Nanobody substitutions against a Mesorhizobium soli DUF982 protein

The target is a DUF982 domain-containing protein from Mesorhizobium soli. Its site is a mostly helical surface where methionine, leucine, isoleucine and alanine side chains lie beside positively charged lysine and arginines.

Target sequence: MTNKRFEQPIAIFVGLGFPRNVDNVWEAYEALVEWNGNRGPMHLMALNLCRNALTNDADIKAAYIAFRAFARSRGILVPDPISGSTMEAAEEWLAA

Starting nanobody sequence: QVQLVESGGGLVQAGGSLRLSCAASGFTIEDYPMYWYRQAPGKEREWVAAIEPEDGTTEYADSVKGRFTISRDNAKNTVYLQMNSLKPEDTAVYYCYVFYDGSYWGQGTQVTVSA

The two are predicted to dock like this:
């Protein structure tokens, strides 16, 4: 559970619109397995890259990128509040 | 059919630069994350860099951060890896990778960095 951690969590909107952090490859994989929405190419890609990272730590970063791309494509990605321009990004959201 | 063809590898002195290209066909590179991997002799393949769909956000392995730059030219359907300040530990076969409807790898291009 504490293995295969992402360097930064990926925040996503799930279910009733509650955000949750995805902190590691296992949690990303579970979210993809439980996904009830569209399962197109981005979902398949994210599943496979997360599976690769479950068996190889060198693939964790690729899985991180794949899961973020999937989440963005489904419109569920929450901007990372602690990344580079976190305060500016949050202000832009509230102003919109 | 999906194809990835790498080029631009070669022999270079430490501190030098190379630019790799990955010409893609059979799909639109802008729509998918594109990856560079590398594999040194006797070692497992490792991820090097990625460029995300559409907005082109880039990510790098810690070992190459600040030295390598991934980019793409959507009109030519080609991904690039600019490698600067090369070190002997960068010696490897470099592979372009995409997951489209399955995994696709290029044949690889050899990069050799001499001390």
């Amino acid at each position: 559970m504490t293995n295969k951690r992402f360097e930064q969590p990926i925040a996503i909107f799930v279910g009733l619109g509650f955000p949750r952090n995805v902190d590691n490859v296992w949690e990303a994989y579970e979210a993809l397995v439980e996904w009830n929405g569209n399962r197109g190419p981005m979902h398949l890609m994210a599943l496979n890259l997360c599976r690769n990272a479950l068996t190889n730590d060198a693939d964790i970063k690729a899985a991180y990128i794949a899961f973020r791309a999937f989440a963005r494509s489904r419109g569920i990605l929450v901007p990372d509040p602690i990344s580079g321009s976190t305060m500016e990004a949050a202000e832009e959201w509230l102003a919109a | 059919q999906v194809q990835l063809v790498e080029s631009g590898g070669g022999l270079v002195q430490a501190g030098g630069s190379l630019r790799l290209s990955c010409a893609a066909s059979g799909f639109t590179i802008e729509d998918y994350p594109m990856y560079w991997y590398r594999q040194a002799p006797g070692k497992e393949r490792e991820w090097v860099a990625a460029i995300e769909p559409e907005d082109g956000t880039t990510e790098y392995a810690d070992s190459v951060k600040g030295r390598f730059t991934i980019s793409r030219d959507n009109a030519k359907n080609t991904v690039y890896l600019q490698m600067n300040s090369l070190k002997p530990e960068d010696t490897a076969v470099y592979y372009c990778y995409v997951f489209y409807d399955g995994s696709y790898w290029g044949q690889g291009t050899q990069v050799t960095v001499s001390a």

All structures here, and all judgments of whether binding rises, falls or holds steady, are computed rather than measured. Each mutant is made from and compared with the working design, the best one so far. Numbering is sequential along each chain, with no antibody scheme, and residues belong to the nanobody unless marked as the target's.

1. In CDR2, Glu59 rests against target Ile65, while Glu54 and Thr57 have no lasting contact. Do p.Glu54Asp, p.Thr57Val and p.Glu59Phe make this nanobody a better binder? Prediction: Yes, they do, and this mutant becomes the working design. Phe59 lies against target Tyr64, Ile65 and Arg68, Val57 grazes that arginine, and Asp54 makes no stable contact. Glu52 also reaches target Ala69. An aromatic ring probably covers this patch better than a carboxylate, though this mutant alone cannot apportion the credit.

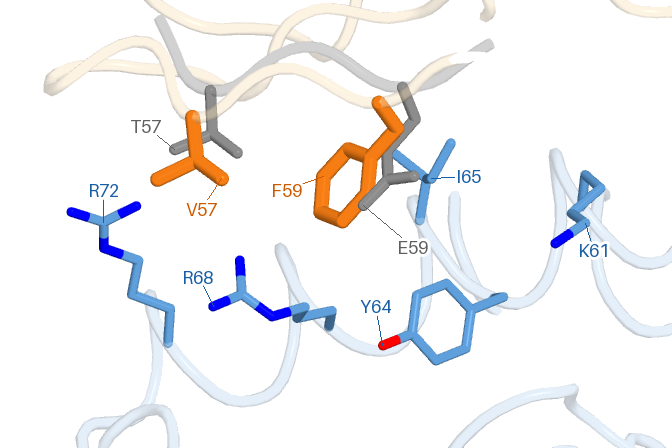
The p.Glu59Phe and p.Thr57Val substitutions, with old side chains in gray, new ones in orange, and target residues including Tyr64, Ile65 and Arg68 in blue. Each close-up shows one of several predicted models, with close polar atoms joined by dashes; only those that persist from model to model count as bonds in the text.

2. Tyr32 in CDR1 leans on target Met42. Would one anticipate the p.Tyr32Pro mutant to bind less well than the working design? Prediction: Yes, much weaker binding is anticipated. Pro32 keeps no hold on the target, and Pro53 loses its contact with target Ala69. Proline may be too short to reach the methionine, and its constrained backbone may reshape the loop.

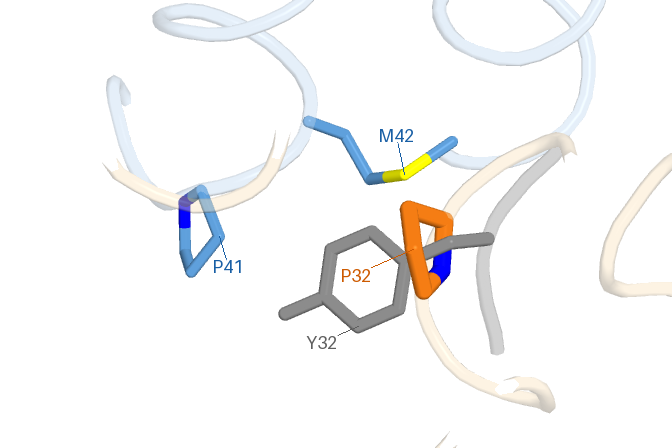
The p.Tyr32Pro substitution beside target Pro41 and Met42.

3. Pro33 in CDR1 touches target Met45. In CDR2, Glu52 forms a salt bridge with target Arg68 and meets target Ala69, while Phe59 covers target Tyr64, Ile65 and Arg68. Would a mutant with p.Pro33Gly, p.Glu52Ser and p.Phe59Ala be preferred for engaging the target? Prediction: No, the working design binds far better. The mutant cannot be placed reliably on the target. These smaller residues presumably give up both nonpolar surface and charge pairing.

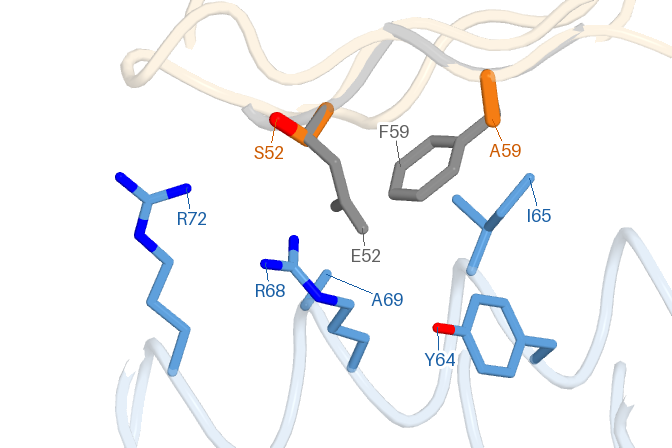
The p.Phe59Ala and p.Glu52Ser substitutions, overlaid on the earlier design's pose, with target Tyr64, Ile65, Arg68 and Arg72.

4. Pro53 in CDR2 sits against target Ala69. Does p.Pro53Asn make the nanobody a better binder? Prediction: Yes, it does, and the substitution joins the working design. Asn53 forms a hydrogen bond with target Arg72. Meanwhile, Asp55 loses its salt bridge to that arginine, Ala50 parts from target Ile65, and Glu52 from target Ala69. The amide can accept a hydrogen bond where proline's ring cannot, and this, perhaps with a freer backbone, seems to outweigh the losses.

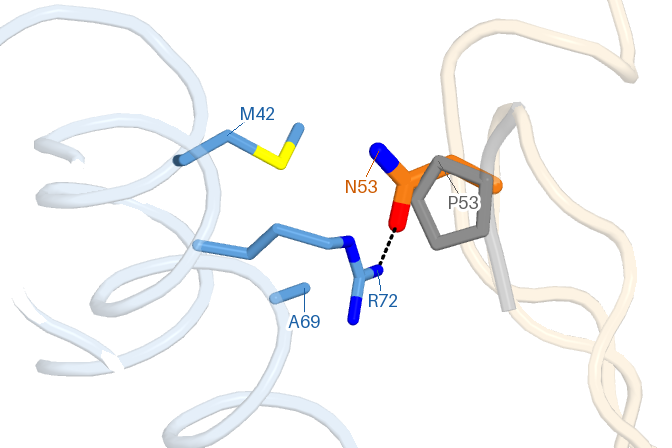
The p.Pro53Asn substitution with target Met42, Ala69 and Arg72.

5. Thr28 in CDR1 has no regular partner, Asp55 in CDR2 brushes target Arg72, and Phe59 lies on target Tyr64, Ile65 and Arg68. Would one anticipate weaker binding with p.Thr28Ser, p.Asp55Glu and p.Phe59Glu? Prediction: Yes, far weaker. The nanobody shifts, Ser28 and Glu55 make no lasting contact, and Tyr97 and Phe99 leave target Leu49. Glu59 touches target Lys61, Tyr64 and Ile65 but lies near target Glu7. Charge repulsion and loss of the ring may contribute, despite some new packing elsewhere.

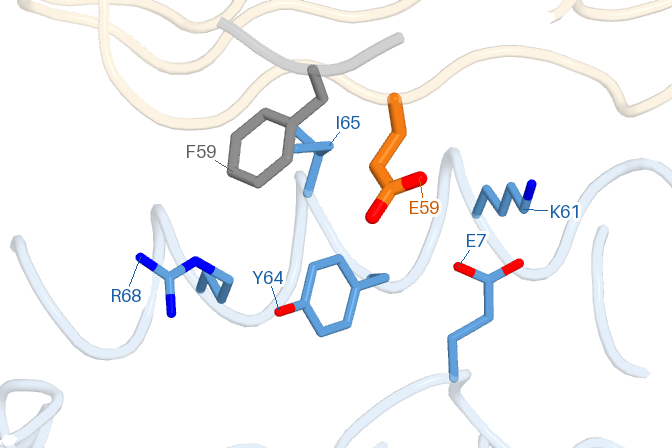
The p.Phe59Glu substitution among target Glu7, Lys61, Tyr64, Ile65 and Arg68.

6. Pro33 contacts target Met45 and Ile65, while Asn53 hydrogen-bonds to target Arg72, which Asp55 only grazes. Would a mutant with p.Pro33Arg, p.Asn53His and p.Asp55Asn be preferred? Prediction: No, the working design binds much better. No dependable model of the complex emerges. A long, charged arginine may fit poorly on proline's nonpolar patch, and histidine may not reproduce the hydrogen bond, but the effects cannot be separated.

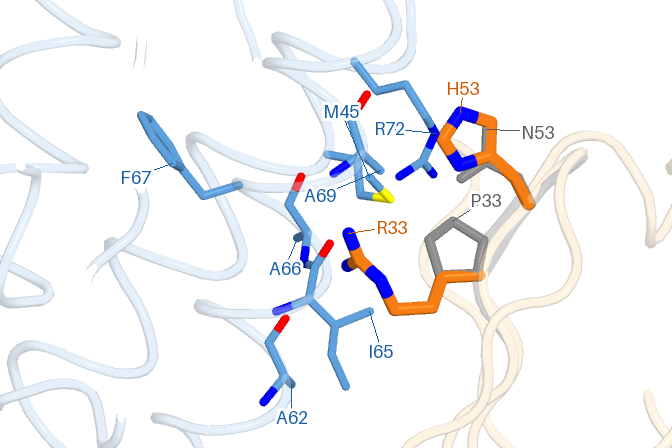
The p.Pro33Arg and p.Asn53His substitutions, overlaid on the earlier design's pose, near target Met45, Ile65, Ala69 and Arg72.

7. Phe99 in CDR3 nestles among target Leu44, Met45, Asn48 and Leu49. Does p.Phe99Ser make a better binder? Prediction: No, a far worse one. Its position on the target becomes uncertain. A small, polar serine probably leaves bare the largely hydrophobic surface that the ring covers.

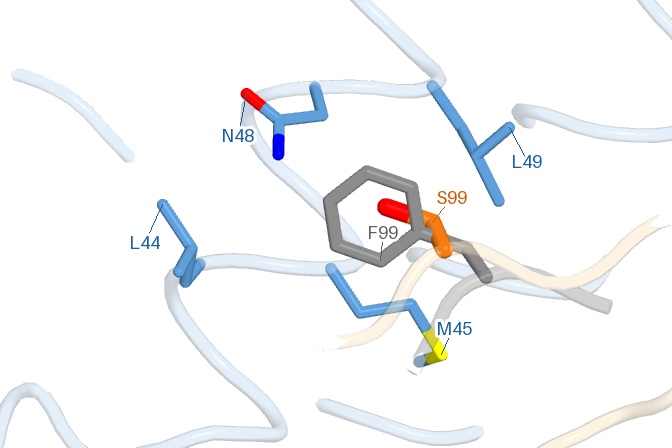
The p.Phe99Ser substitution with target Leu44, Met45, Asn48 and Leu49.

8. Glu52 in CDR2 forms salt bridges with target Arg68 and Arg72. Would one expect the p.Glu52His mutant to bind less well? Prediction: Yes, much weaker binding is expected. No bound arrangement is convincing. Histidine is mostly neutral at physiological pH, so the likely cost is the negative charge that pairs with the arginines.

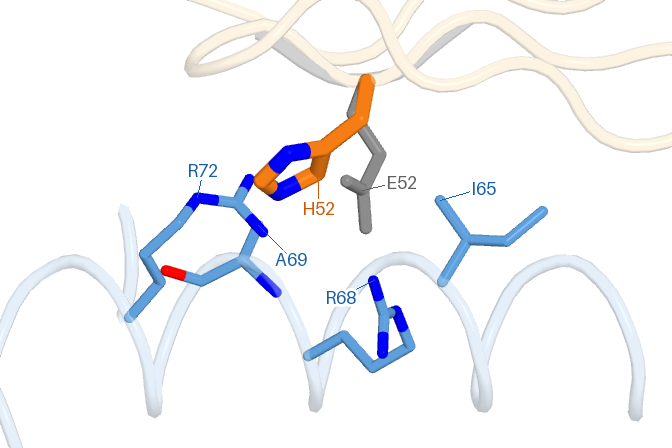
The p.Glu52His substitution, overlaid on the earlier design's pose, beside target Ile65, Arg68, Ala69 and Arg72.

9. Would p.Phe99Gln, which replaces the CDR3 ring lying on target Leu44, Met45, Asn48 and Leu49, be preferred for engaging the target? Prediction: No, the working design binds far better. The mutant's contacts cannot be assigned with confidence. Glutamine is longer than serine yet also fares badly, suggesting that this patch needs broad nonpolar surface as well as reach.

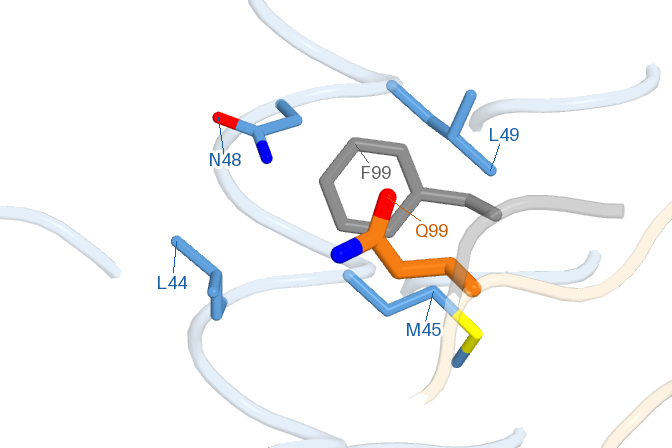
The p.Phe99Gln substitution facing target Leu44, Met45, Asn48 and Leu49.

10. Phe59 in CDR2 spans target Tyr64, Ile65 and Arg68. Does p.Phe59Glu alone, restoring the starting residue, make a better binder? Prediction: No, a much worse one. Glu59 meets target Lys61 and Ile65, lacks the ring's other partners, and brings its negative charge near target Glu7. Tyr97 and Phe99 lose target Leu49, although Tyr35 picks it up. This isolates the value of Phe59, which probably comes from both better packing and avoided repulsion.

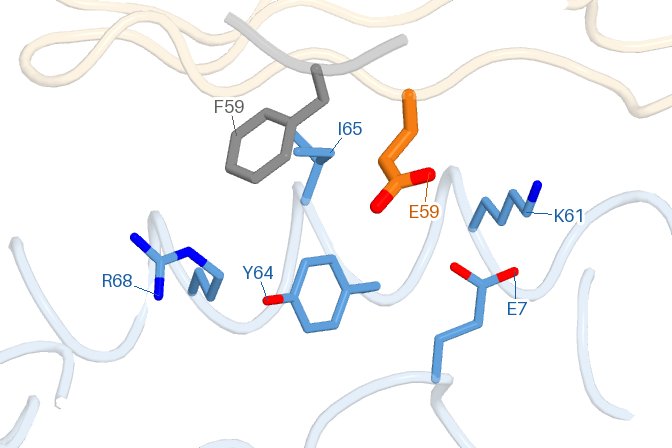
The p.Phe59Glu substitution with target Glu7, Lys61, Tyr64, Ile65 and Arg68.

11. Gly102 in CDR3 has no consistent contact with the target. Would one anticipate the p.Gly102Glu mutant to bind less well? Prediction: No, comparable binding is anticipated, and the substitution is not kept. Glu102 also stays clear of the target, which probably explains why its added size and charge matter little.

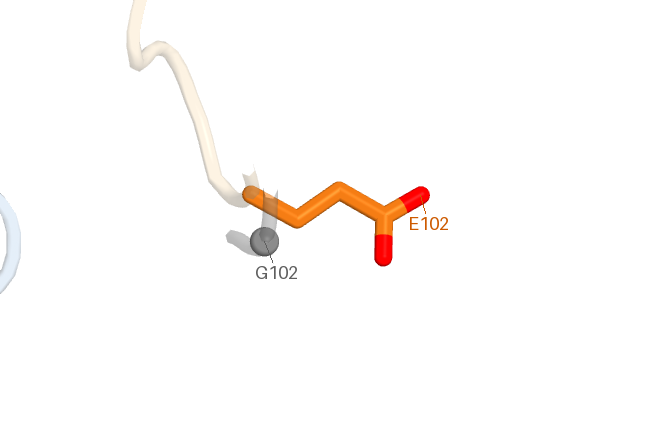
The p.Gly102Glu substitution, with no target residue near enough to draw.

12. In CDR1, Asp31 skims target Met42 and Tyr32 rests on it, while Phe99 covers target Leu44, Met45, Asn48 and Leu49. Would a mutant with p.Asp31Pro, p.Tyr32Leu and p.Phe99Trp be preferred over the working design? Prediction: No; neither binds appreciably better, so the working design stays. Pro31 takes over target Met42, Leu32 meets target Pro41 and Met45, and Trp99 keeps phenylalanine's partners. Together they appear to exchange one adequate hydrophobic surface for another.

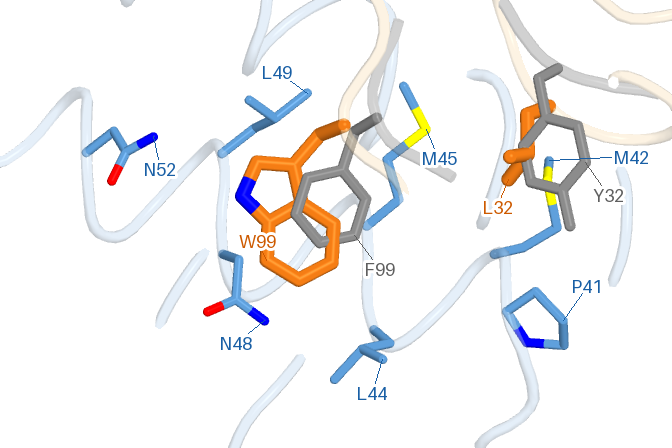
The p.Phe99Trp and p.Tyr32Leu substitutions near target Pro41, Met42, Leu44, Met45, Asn48 and Leu49.

13. Asp31 lightly touches target Met42, Pro33 meets target Met45 and Ile65, and Phe99 occupies the patch around target Leu44 and Leu49. Do p.Asp31Tyr, p.Pro33Phe and p.Phe99Ile make a better binder? Prediction: No, a far worse one. There is no trustworthy bound structure whose contacts could explain this. Phenylalanine may crowd position 33, or branched isoleucine may substitute poorly for a flat ring.

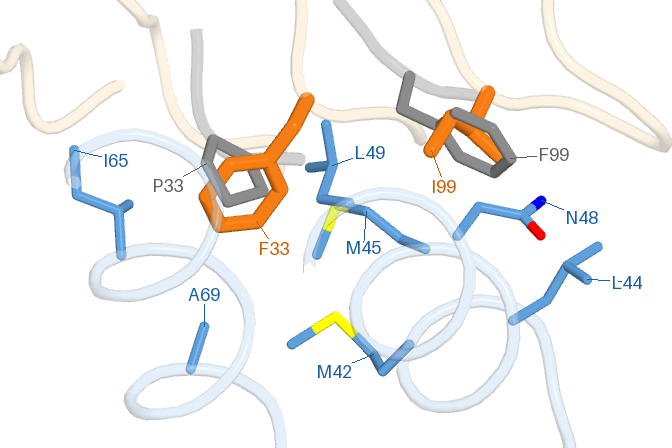
The p.Phe99Ile and p.Pro33Phe substitutions near target Leu44, Met45, Leu49 and Ile65.

14. Tyr35 in CDR1 lies against target Ala62 and Ile65 and hydrogen-bonds to that alanine's backbone. In CDR3, Tyr97 touches target Leu49, part of the patch under Phe99. Would one anticipate weaker binding with p.Tyr35Arg, p.Tyr97Arg and p.Phe99Leu? Prediction: Yes, far weaker. How this mutant would sit is unresolved. Trading rings for positive charges plausibly suits neither the nonpolar surface nor its basic neighbours, though no single substitution can be blamed.

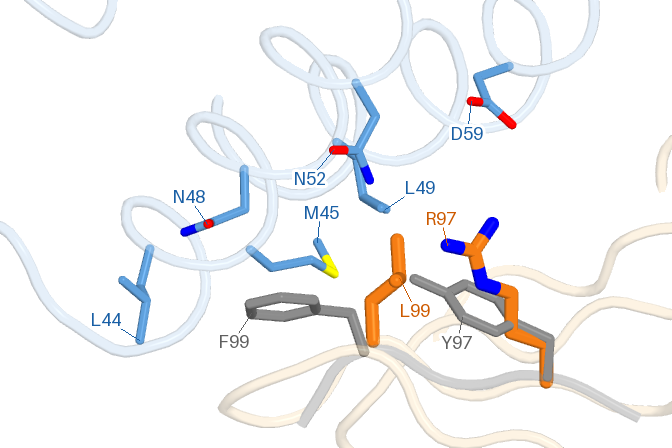
The p.Phe99Leu and p.Tyr97Arg substitutions, overlaid on the earlier design's pose, with target Leu44, Met45, Asn48 and Leu49.

15. Tyr32 leans on target Met42, Glu52 pairs with target Arg68 and Arg72, and Asn53 hydrogen-bonds to the latter. Would a mutant with p.Tyr32Arg, p.Glu52Leu and p.Asn53Ser be preferred? Prediction: No, the working design binds much better. The mutant has no clear placement. Leucine cannot form salt bridges, a likely cost given the histidine result at position 52, and the other substitutions may add to it.

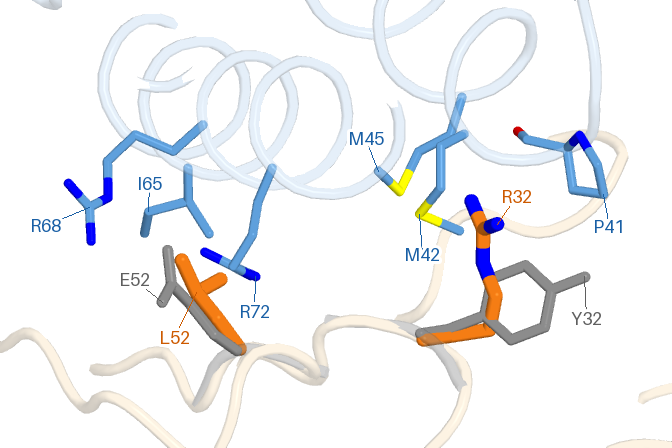
The p.Glu52Leu and p.Tyr32Arg substitutions, overlaid on the earlier design's pose, near target Met42, Arg68 and Arg72.

16. Tyr35 engages target Ala62 and Ile65, Glu52 bridges to target Arg68 and Arg72, and Tyr97 rests on target Leu49. Do p.Tyr35Arg, p.Glu52Ile and p.Tyr97Glu make a better binder? Prediction: No, a far worse one. The modelled complex is too uncertain to interpret. The combination probably mismatches the site, offering charges to nonpolar residues and a nonpolar side chain to the arginines.

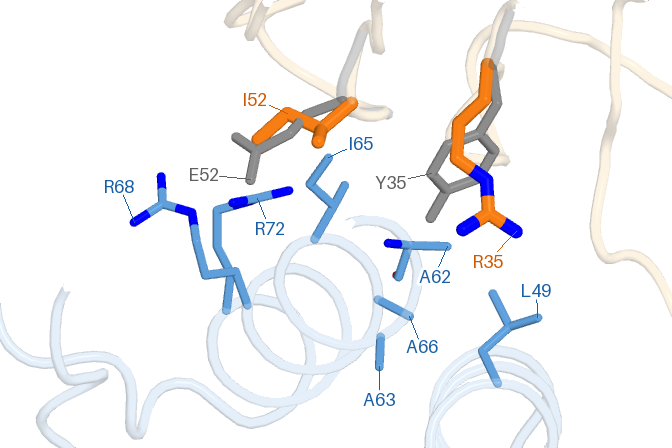
The p.Glu52Ile and p.Tyr35Arg substitutions, overlaid on the earlier design's pose, with target Ala62, Ile65, Arg68 and Arg72.

The best design overall is mutant 4, carrying p.Pro53Asn, p.Glu54Asp, p.Thr57Val and p.Glu59Phe. It is predicted to bind far better than the starting nanobody, and its interface is modelled with confidence.

Final sequence: QVQLVESGGGLVQAGGSLRLSCAASGFTIEDYPMYWYRQAPGKEREWVAAIENDDGVTFYADSVKGRFTISRDNAKNTVYLQMNSLKPEDTAVYYCYVFYDGSYWGQGTQVTVSA

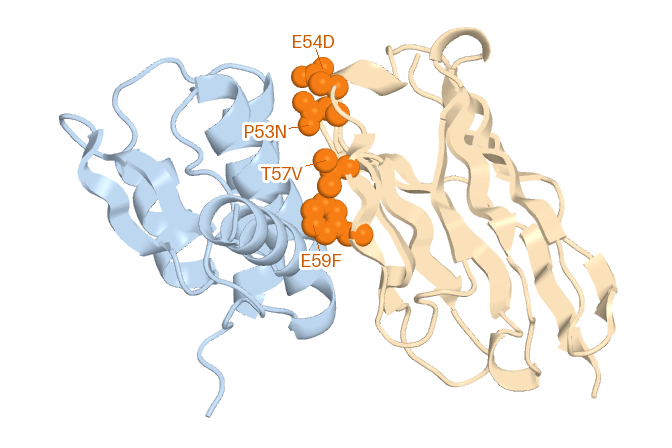
The whole final complex, with the target in pale blue, the nanobody in pale orange, and side chains that differ from the start as orange spheres.

What does this target want from a binder? The predictions favor an aromatic ring at position 59 over target Tyr64, Ile65 and Arg68, and another at 99 over target Leu44, Met45, Asn48 and Leu49. Phenylalanine serves at both, and tryptophan at 99 is tolerated in one combination. They also favor acidic Glu52 facing target Arg68 and Arg72, with Asn53 as a hydrogen-bond partner for the latter. Nonpolar contact from CDR1 around target Met42 appears useful, as do Pro33, Tyr35 and Tyr97, although these three are changed only in combinations. The predictions argue against serine or glutamine at 99, glutamate at 59, proline at 32 and loss of the charge at 52, and more tentatively against bulk at 33 or charges at 35 and 97.